Interviewer: The target is an OmpR/PhoB-type domain-containing protein from Paenibacillus.

Target sequence: MNEHKIYLRENCFIDFKKSIFMKKDLPCALTQNEIRLLELLTANSGQIVTYTALLAIFYDEIESRNLHVHMSRLRKKIEEVPRKPINLLSVRGIGYILVVQDPEIQRCAK

Starting antibody Fv, each chain numbered sequentially: VH: DVQLVESGGGLVQPGGSLRLSCTVSGITISNYYMTWVRQAPGKGLEYIGYISTGGSTNYADSVKGRFTISKDTSKNTVYLQMNSLRAEDTAVYYCARDLTQLHQLDLWGQGTLVTVSS VL: DIQMTQSPSTLSASVGDRVTITCQSSQNIDDGLVVSWYQQKPGKAPKLLIYWNYILQSGVPSRFSGSGSGTEFTLTISSLQPDDFATYYCAGVRYGYPATFGQGTKLEIK

In silico complex, binder last:
């Protein structure tokens, strides 16, 4: 079983070792910034991660408006329909939440 | 499998107290918001409140000050302490897992009946 | 607190019909209100259908859909099936506050 894979939905997972997002057998490379964002979001999966917490991983390298650009680009890689996301959701004025596949399903599948 | 089992319901007189338990197996409750919802016989659903991953609580106005939600993570159990019970508190009480902070109550127990009657 | 007013209270429809159930939210809706939808059959616990206004819960048939804008939120069943006989509840949610359920809509199949 692949312990470094986090499934967002059926057959779609982040592989942190390979720095890819696998979308139904189609790999998509993830940048280092995207990996850092996903590490924080998956560590807090199902919980809202504030803008402040997300920006802190960059030591003030990006402004909050640049964060939304990074999230938009990440959605293009991980969502089926980026303009109608189901995994990476924006909680207006607060932050972002990453919805992953039910942990019970992931634990049993591995 | 994941199971949520409510217990502790029964008949209680007005002004009395009762503690409900929700014993959970298959998941670790400290990872999730846990929620209580009730339903009076023949009526709709009424949200009671939640306990967060960190133990913070919030309550509907109808029960605030009378009901307390707590948890014992070592027993994987959520509690609803109900004080100063009234006839209108008569209901089936459900516990539920909120899979995300988005009100995604995807797992429910089968409920326990509380009857408040003289 | 959020108030959710559901309509209609009772709806009769035939197999194959498109049905729409509506919830109207009261005050403070512009501060990030989102809606979940639940189905409940007699003697059973509620079953989650939709969260975040439009996201279908895993295992829920695609004939169910949700939408919302402003103060109006809808649940639509595109082609009613016999299994869809039930009572439907909306729940209004705002981050950091307890949810509020609508009063329910009993869907009766002719």

Designer: Every structure and effect here is computed, and none is confirmed by experiment.

Interviewer: The first variant combines heavy Gln101→Lys, heavy Leu102→Gln and light Trp52→Asn. On the target, Gln101 hydrogen-bonds to the Gly46 and Ile48 backbones, Leu102 meets Ile97, and Trp52 covers Leu89, Ser90 and Val91. What happens?

Designer: This is predicted to destabilize the complex severely. No reliable pose emerges, perhaps because two hydrophobic contacts turn polar together.

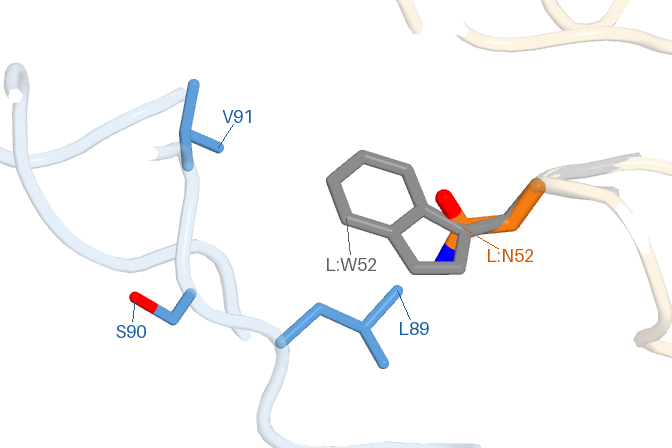
Light Trp52→Asn overlaid on the baseline pose by target Leu89, Ser90 and Val91, with the old side chain gray, the new orange and the target blue. Only one of the repeated predictions is pictured each time, with dashes for its possible hydrogen bonds; some don't hold up in repeat predictions, and the text doesn't count them.

Interviewer: Next come heavy Thr53→His, heavy Arg97→Tyr and light Ile55→Val. Thr53 grazes target Gln47, Arg97 salt-bridges target Asp102, and Ile55 rests against target Ile86 and Leu89.

Designer: Affinity is expected to fall sharply, and the docking is uncertain. Losing a charge pair while shortening a hydrophobic side chain could explain it.

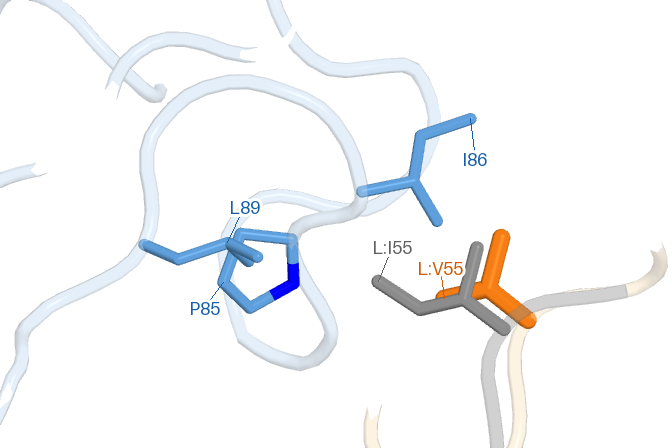
Light Ile55→Val overlaid on the baseline pose near target Pro85, Ile86 and Leu89.

Interviewer: What about heavy Ile29→Leu, Tyr33→Asp and Thr100→Gln? Only Thr100 has a steady contact, with target Gly46.

Designer: They are predicted to be deleterious. Gln100 meets target Val99 instead, Asp33 brushes target Gln47, and light Asp30 gains a salt bridge to target Arg92. Heavy Leu102 loses target Ile97 to light Trp52, which leaves target Ser90, so the rearrangement may cost more than it gains.

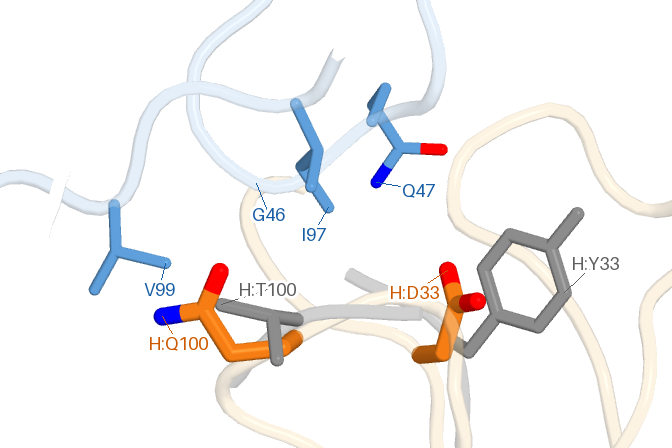
Heavy Thr100→Gln and Tyr33→Asp with target Gly46, Gln47, Ile97 and Val99.

Interviewer: And light Gly32→Asn with Trp52→Tyr? Gly32 has no stable contact, while Trp52 lies across target Leu89 to Val91.

Designer: The pair is predicted to stabilize the complex and becomes the baseline. Tyr52 stays against Leu89 and hydrogen-bonds to the target's Ser90 backbone, while Asn32 skims target Arg92 and Ile94. A ring with a hydroxyl plausibly suits this strand, though either mutation could contribute.

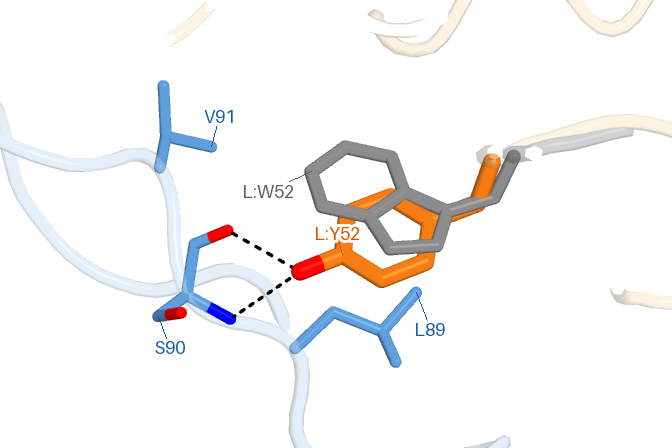
Light Trp52→Tyr beside target Leu89, Ser90 and Val91.

Interviewer: Now light Tyr52→Leu, Ile55→Phe and Tyr95→Phe. Tyr52 makes that hydrogen bond, Ile55 meets target Ile86 and Leu89, and Tyr95 meets target Ile48 and Ile94.

Designer: A large loss of affinity is expected, with no trustworthy pose. Leucine cannot make the hydrogen bond, and phenylalanine may crowd position 55.

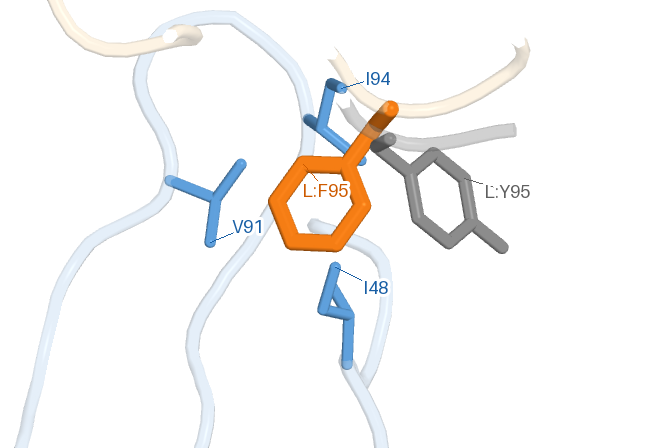
Light Tyr95→Phe overlaid on the baseline pose near target Ile48, Val91 and Ile94.

Interviewer: How do heavy Gly26→Arg, Asp98→Asn and Leu99→Phe fare? None of the old residues steadily touches the target.

Designer: They are predicted to be beneficial, and all three carry forward. Phe99 lies against target Asp102, and Arg26 just reaches target Glu104. Asn98 stays out of contact, but making the binder less negative may suit this acidic stretch.

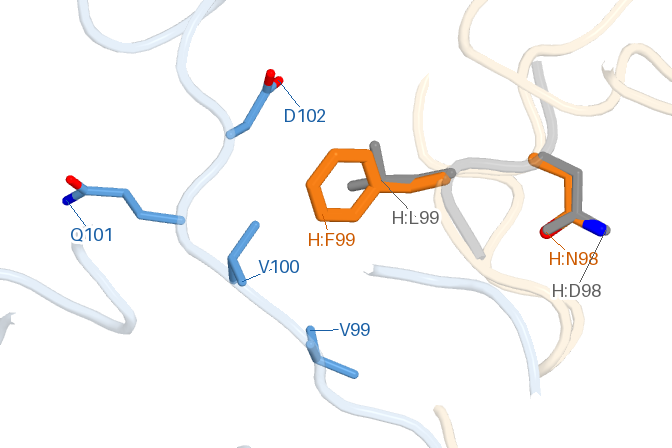
Heavy Leu99→Phe and Asp98→Asn near target Val99, Val100, Gln101 and Asp102.

Interviewer: Take heavy Asn31→Gln, Arg97→Ser and Leu102→Lys. Asn31 has no regular partner, Arg97 pairs with target Asp102, and Leu102 touches target Ile97.

Designer: The prediction is strong destabilization, without a dependable pose. Serine cannot keep the salt bridge, and lysine probably fits poorly on a hydrophobic patch.

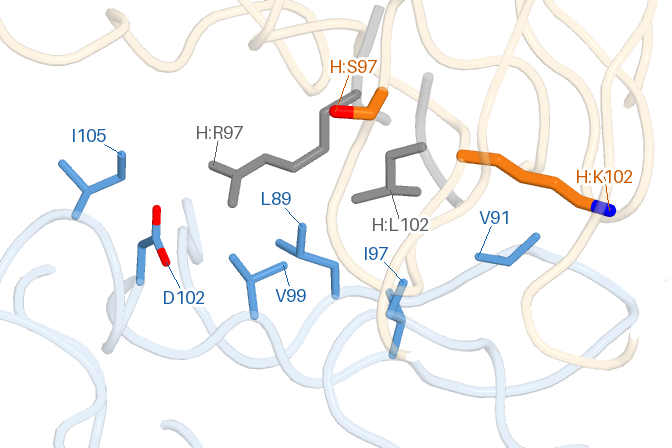
Heavy Leu102→Lys and Arg97→Ser overlaid on the baseline pose near target Leu89, Val91, Ile97 and Asp102.

Interviewer: What of light Ile55→Leu and Tyr95→Leu? Ile55 contacts target Ile86 and Leu89, and Tyr95 contacts target Ile48 and Ile94.

Designer: Together they are expected to reduce affinity greatly. Both leucines keep the same partners, so the contacts don't explain it. Side-chain shape may matter beyond hydrophobicity.

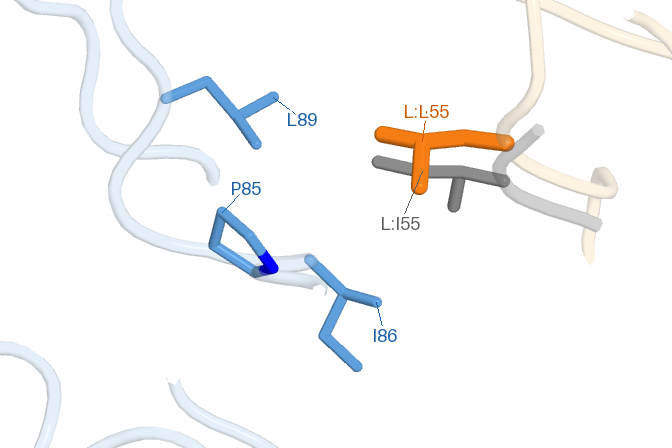
Light Ile55→Leu with target Pro85, Ile86 and Leu89.

Interviewer: Consider heavy Asn31→Ile, Tyr32→Phe and Phe99→Pro, plus light Tyr95→His. Asn31 lacks a partner, Tyr32 grazes target Asp102 and Glu104, Phe99 meets Asp102, and Tyr95 meets both target isoleucines.

Designer: That is predicted to be neutral, so the baseline stays. None of the new heavy residues holds a contact, suggesting Phe99's is dispensable. His95 keeps target Ile48 and Ile94, so another ring can apparently serve here.

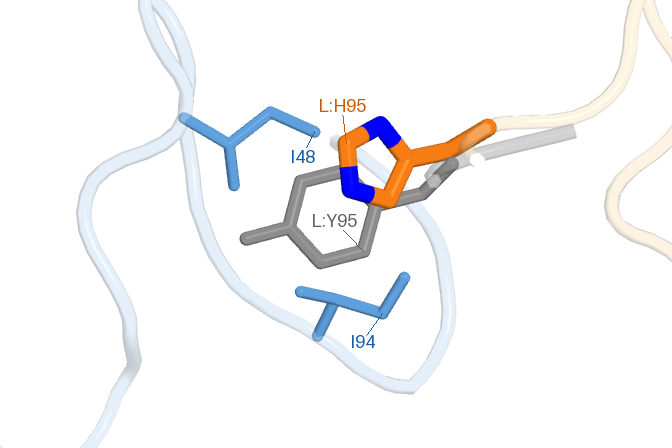
Light Tyr95→His with target Ile48 and Ile94.

Interviewer: Then heavy Thr100→Phe with light Asn32→Ser, Tyr52→Val and Tyr95→Arg? On the target, Thr100 meets Gly46 and Val99, Asn32 skims Val91, Arg92 and Ile94, Tyr52 bonds to Ser90, and Tyr95 covers Ile48 and Ile94.

Designer: These are predicted to be highly deleterious, and the placement is unreliable. Removing both tyrosines and adding bulk at heavy 100 are all plausible causes.

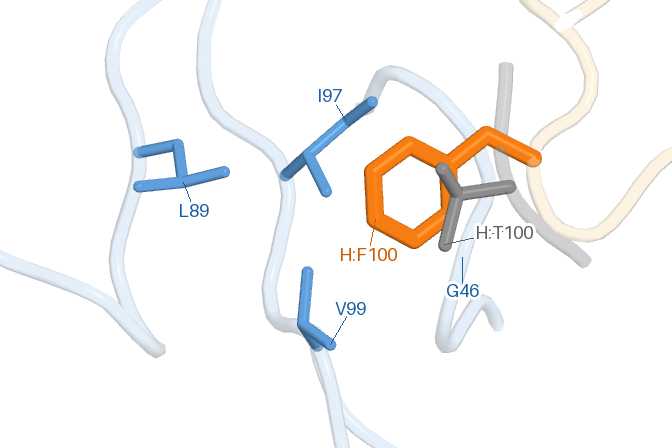
Heavy Thr100→Phe with target Gly46, Leu89, Ile97 and Val99.

Interviewer: Another has heavy Asn31→Trp and light Asp31→Glu, Tyr52→Ala and Ile55→Phe. Asn31 has no steady partner, Asp31 salt-bridges target Arg92, and Tyr52 and Ile55 share target Leu89.

Designer: Expected affinity drops steeply, with no convincing pose. Glutamate preserves the charge, so I suspect the altered packing around Leu89, though nothing isolates it.

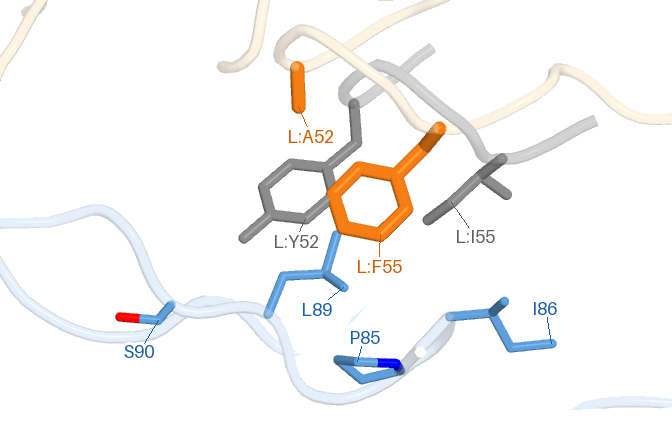
Light Ile55→Phe and Tyr52→Ala with target Pro85, Ile86, Leu89 and Ser90.

Interviewer: What about heavy Ile27→Val with light Asn32→Ile, Tyr54→Arg and Tyr95→His? On the target, Ile27 meets Glu104, Asn32 brushes Arg92 and its neighbors, Tyr54 lies against Lys84 and hydrogen-bonds to Pro85's backbone, and Tyr95 meets Ile48 and Ile94.

Designer: The set is predicted to destabilize the complex badly, leaving its pose unresolved. His95 was tolerated earlier, which points toward the others. Arg54, for instance, might be repelled by Lys84.

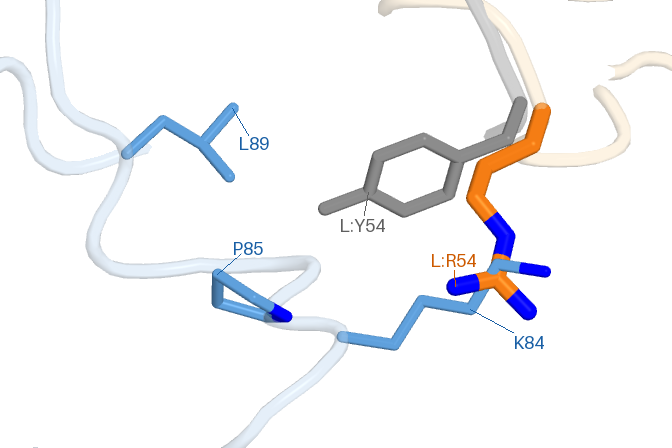
Light Tyr54→Arg overlaid on the baseline pose near target Lys84, Pro85 and Leu89.

Interviewer: And light Asp31→Arg, Tyr52→Ile and Ile55→Leu? Asp31 pairs with target Arg92, Tyr52 bonds to target Ser90, and Ile55 meets target Ile86 and Leu89.

Designer: A strongly deleterious effect is predicted, and no pose is credible. Arg31 would face a like charge, and isoleucine lacks the hydrogen-bonding hydroxyl.

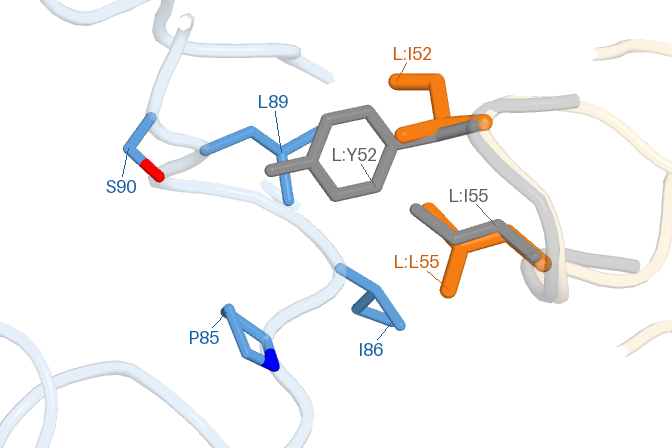
Light Ile55→Leu and Tyr52→Ile overlaid on the baseline pose near target Pro85, Ile86, Leu89 and Ser90.

Interviewer: Next, heavy Arg97→Tyr and Leu107→Lys with light Asp31→Tyr and Tyr54→Ala. Arg97 and Asp31 salt-bridge target Asp102 and Arg92, Tyr54 holds target Lys84 and Pro85, and Leu107 has no steady contact.

Designer: This is expected to reduce affinity substantially. Tyr97 only grazes target Ile105, Tyr31 meets Arg92 without a charge pair, Ala54 loses contact, and heavy Ile27 leaves target Glu104. Heavy Tyr32 gains a hydrogen bond to Asp102, apparently too little to replace two salt bridges and Tyr54's contacts.

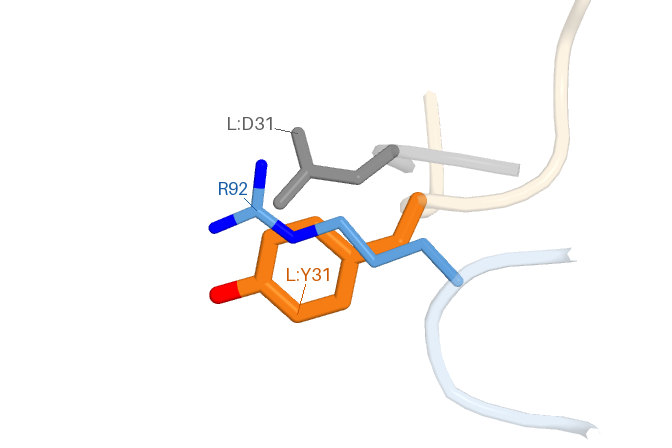
Light Asp31→Tyr beside target Arg92.

Interviewer: How about heavy Leu102→Tyr with light Asn32→Asp? Leu102 touches target Ile97, and Asn32 skims target Val91, Arg92 and Ile94.

Designer: They are predicted to destabilize the complex. Yet Tyr102 keeps Ile97, adds target Leu89 and Val91, and hydrogen-bonds to the target's Ser90 backbone, while Asp32 only brushes Arg92. The contacts give no clear cause, and more of them need not help.

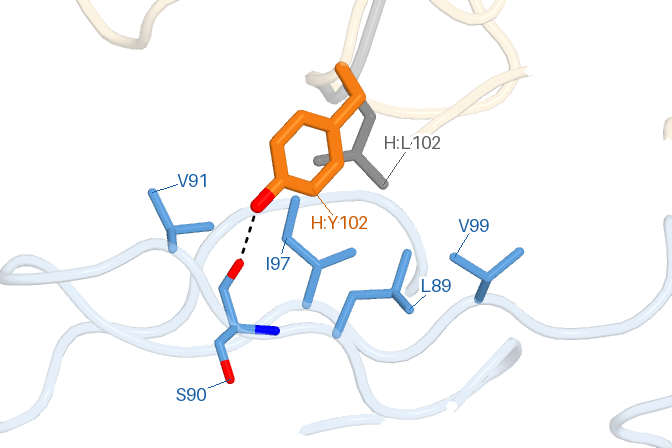
Heavy Leu102→Tyr with target Leu89, Ser90, Val91, Ile97 and Val99.

Interviewer: And light Val34→Ile, Asn53→Asp, Ser58→His and Val93→Phe? None of those positions has a steady target contact.

Designer: These are expected to enhance affinity, and all four are kept. Only His58 reaches the target, at Ile105. Elsewhere, heavy Val2 gains target Glu104 and light Tyr54 settles against target Pro85. The other mutations may shape the loops, but the credit can't be divided.

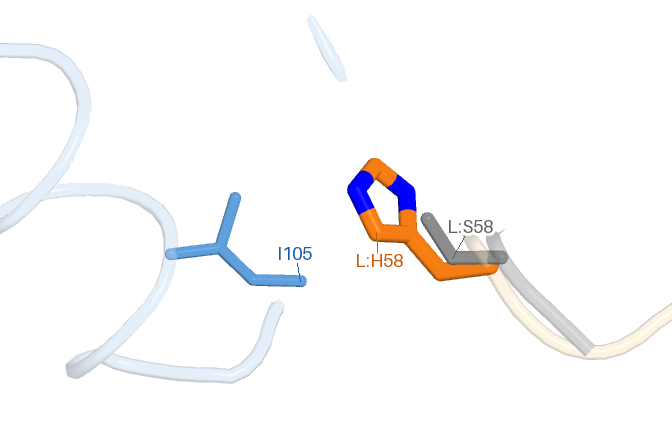
Light Ser58→His beside target Ile105.

Interviewer: Which design is best overall?

Designer: That last variant, with a confidently modelled interface and a large predicted gain over the start. It carries heavy Gly26→Arg, Asp98→Asn and Leu99→Phe, and light Gly32→Asn, Val34→Ile, Trp52→Tyr, Asn53→Asp, Ser58→His and Val93→Phe.

Final sequence: VH: DVQLVESGGGLVQPGGSLRLSCTVSRITISNYYMTWVRQAPGKGLEYIGYISTGGSTNYADSVKGRFTISKDTSKNTVYLQMNSLRAEDTAVYYCARNFTQLHQLDLWGQGTLVTVSS VL: DIQMTQSPSTLSASVGDRVTITCQSSQNIDDNLIVSWYQQKPGKAPKLLIYYDYILQHGVPSRFSGSGSGTEFTLTISSLQPDDFATYYCAGFRYGYPATFGQGTKLEIK

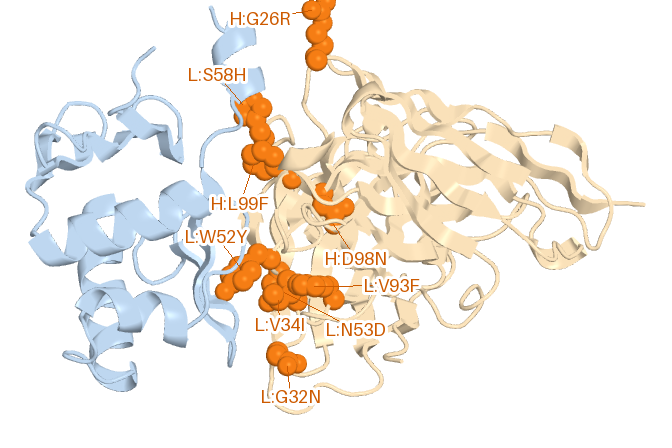
The final complex, target pale blue and binder pale orange, with side chains changed from the start as orange spheres.

Interviewer: So what does this target want from a binder?

Designer: The predictions favor a hydrophobic center: light Tyr52 and Ile55 around target Leu89, heavy Leu102 on target Ile97, and a tyrosine or possibly histidine at light 95 against target Ile48 and Ile94. They favor hydrogen bonds to the target's backbone, from light Tyr52 to Ser90, light Tyr54 to Pro85, and heavy Gln101 to Gly46 and Ile48. Charges should complement, with heavy Arg97 facing target Asp102 and light Asp31 facing target Arg92.

The predicted gains come with tyrosine at light 52 and mutations at previously unengaged positions. Since mutations always come in groups, each lesson is an inference, but the predictions disfavor breaking either salt bridge, removing the ring at light 52 or 54, and replacing light Ile55, heavy Thr100 or heavy Leu102.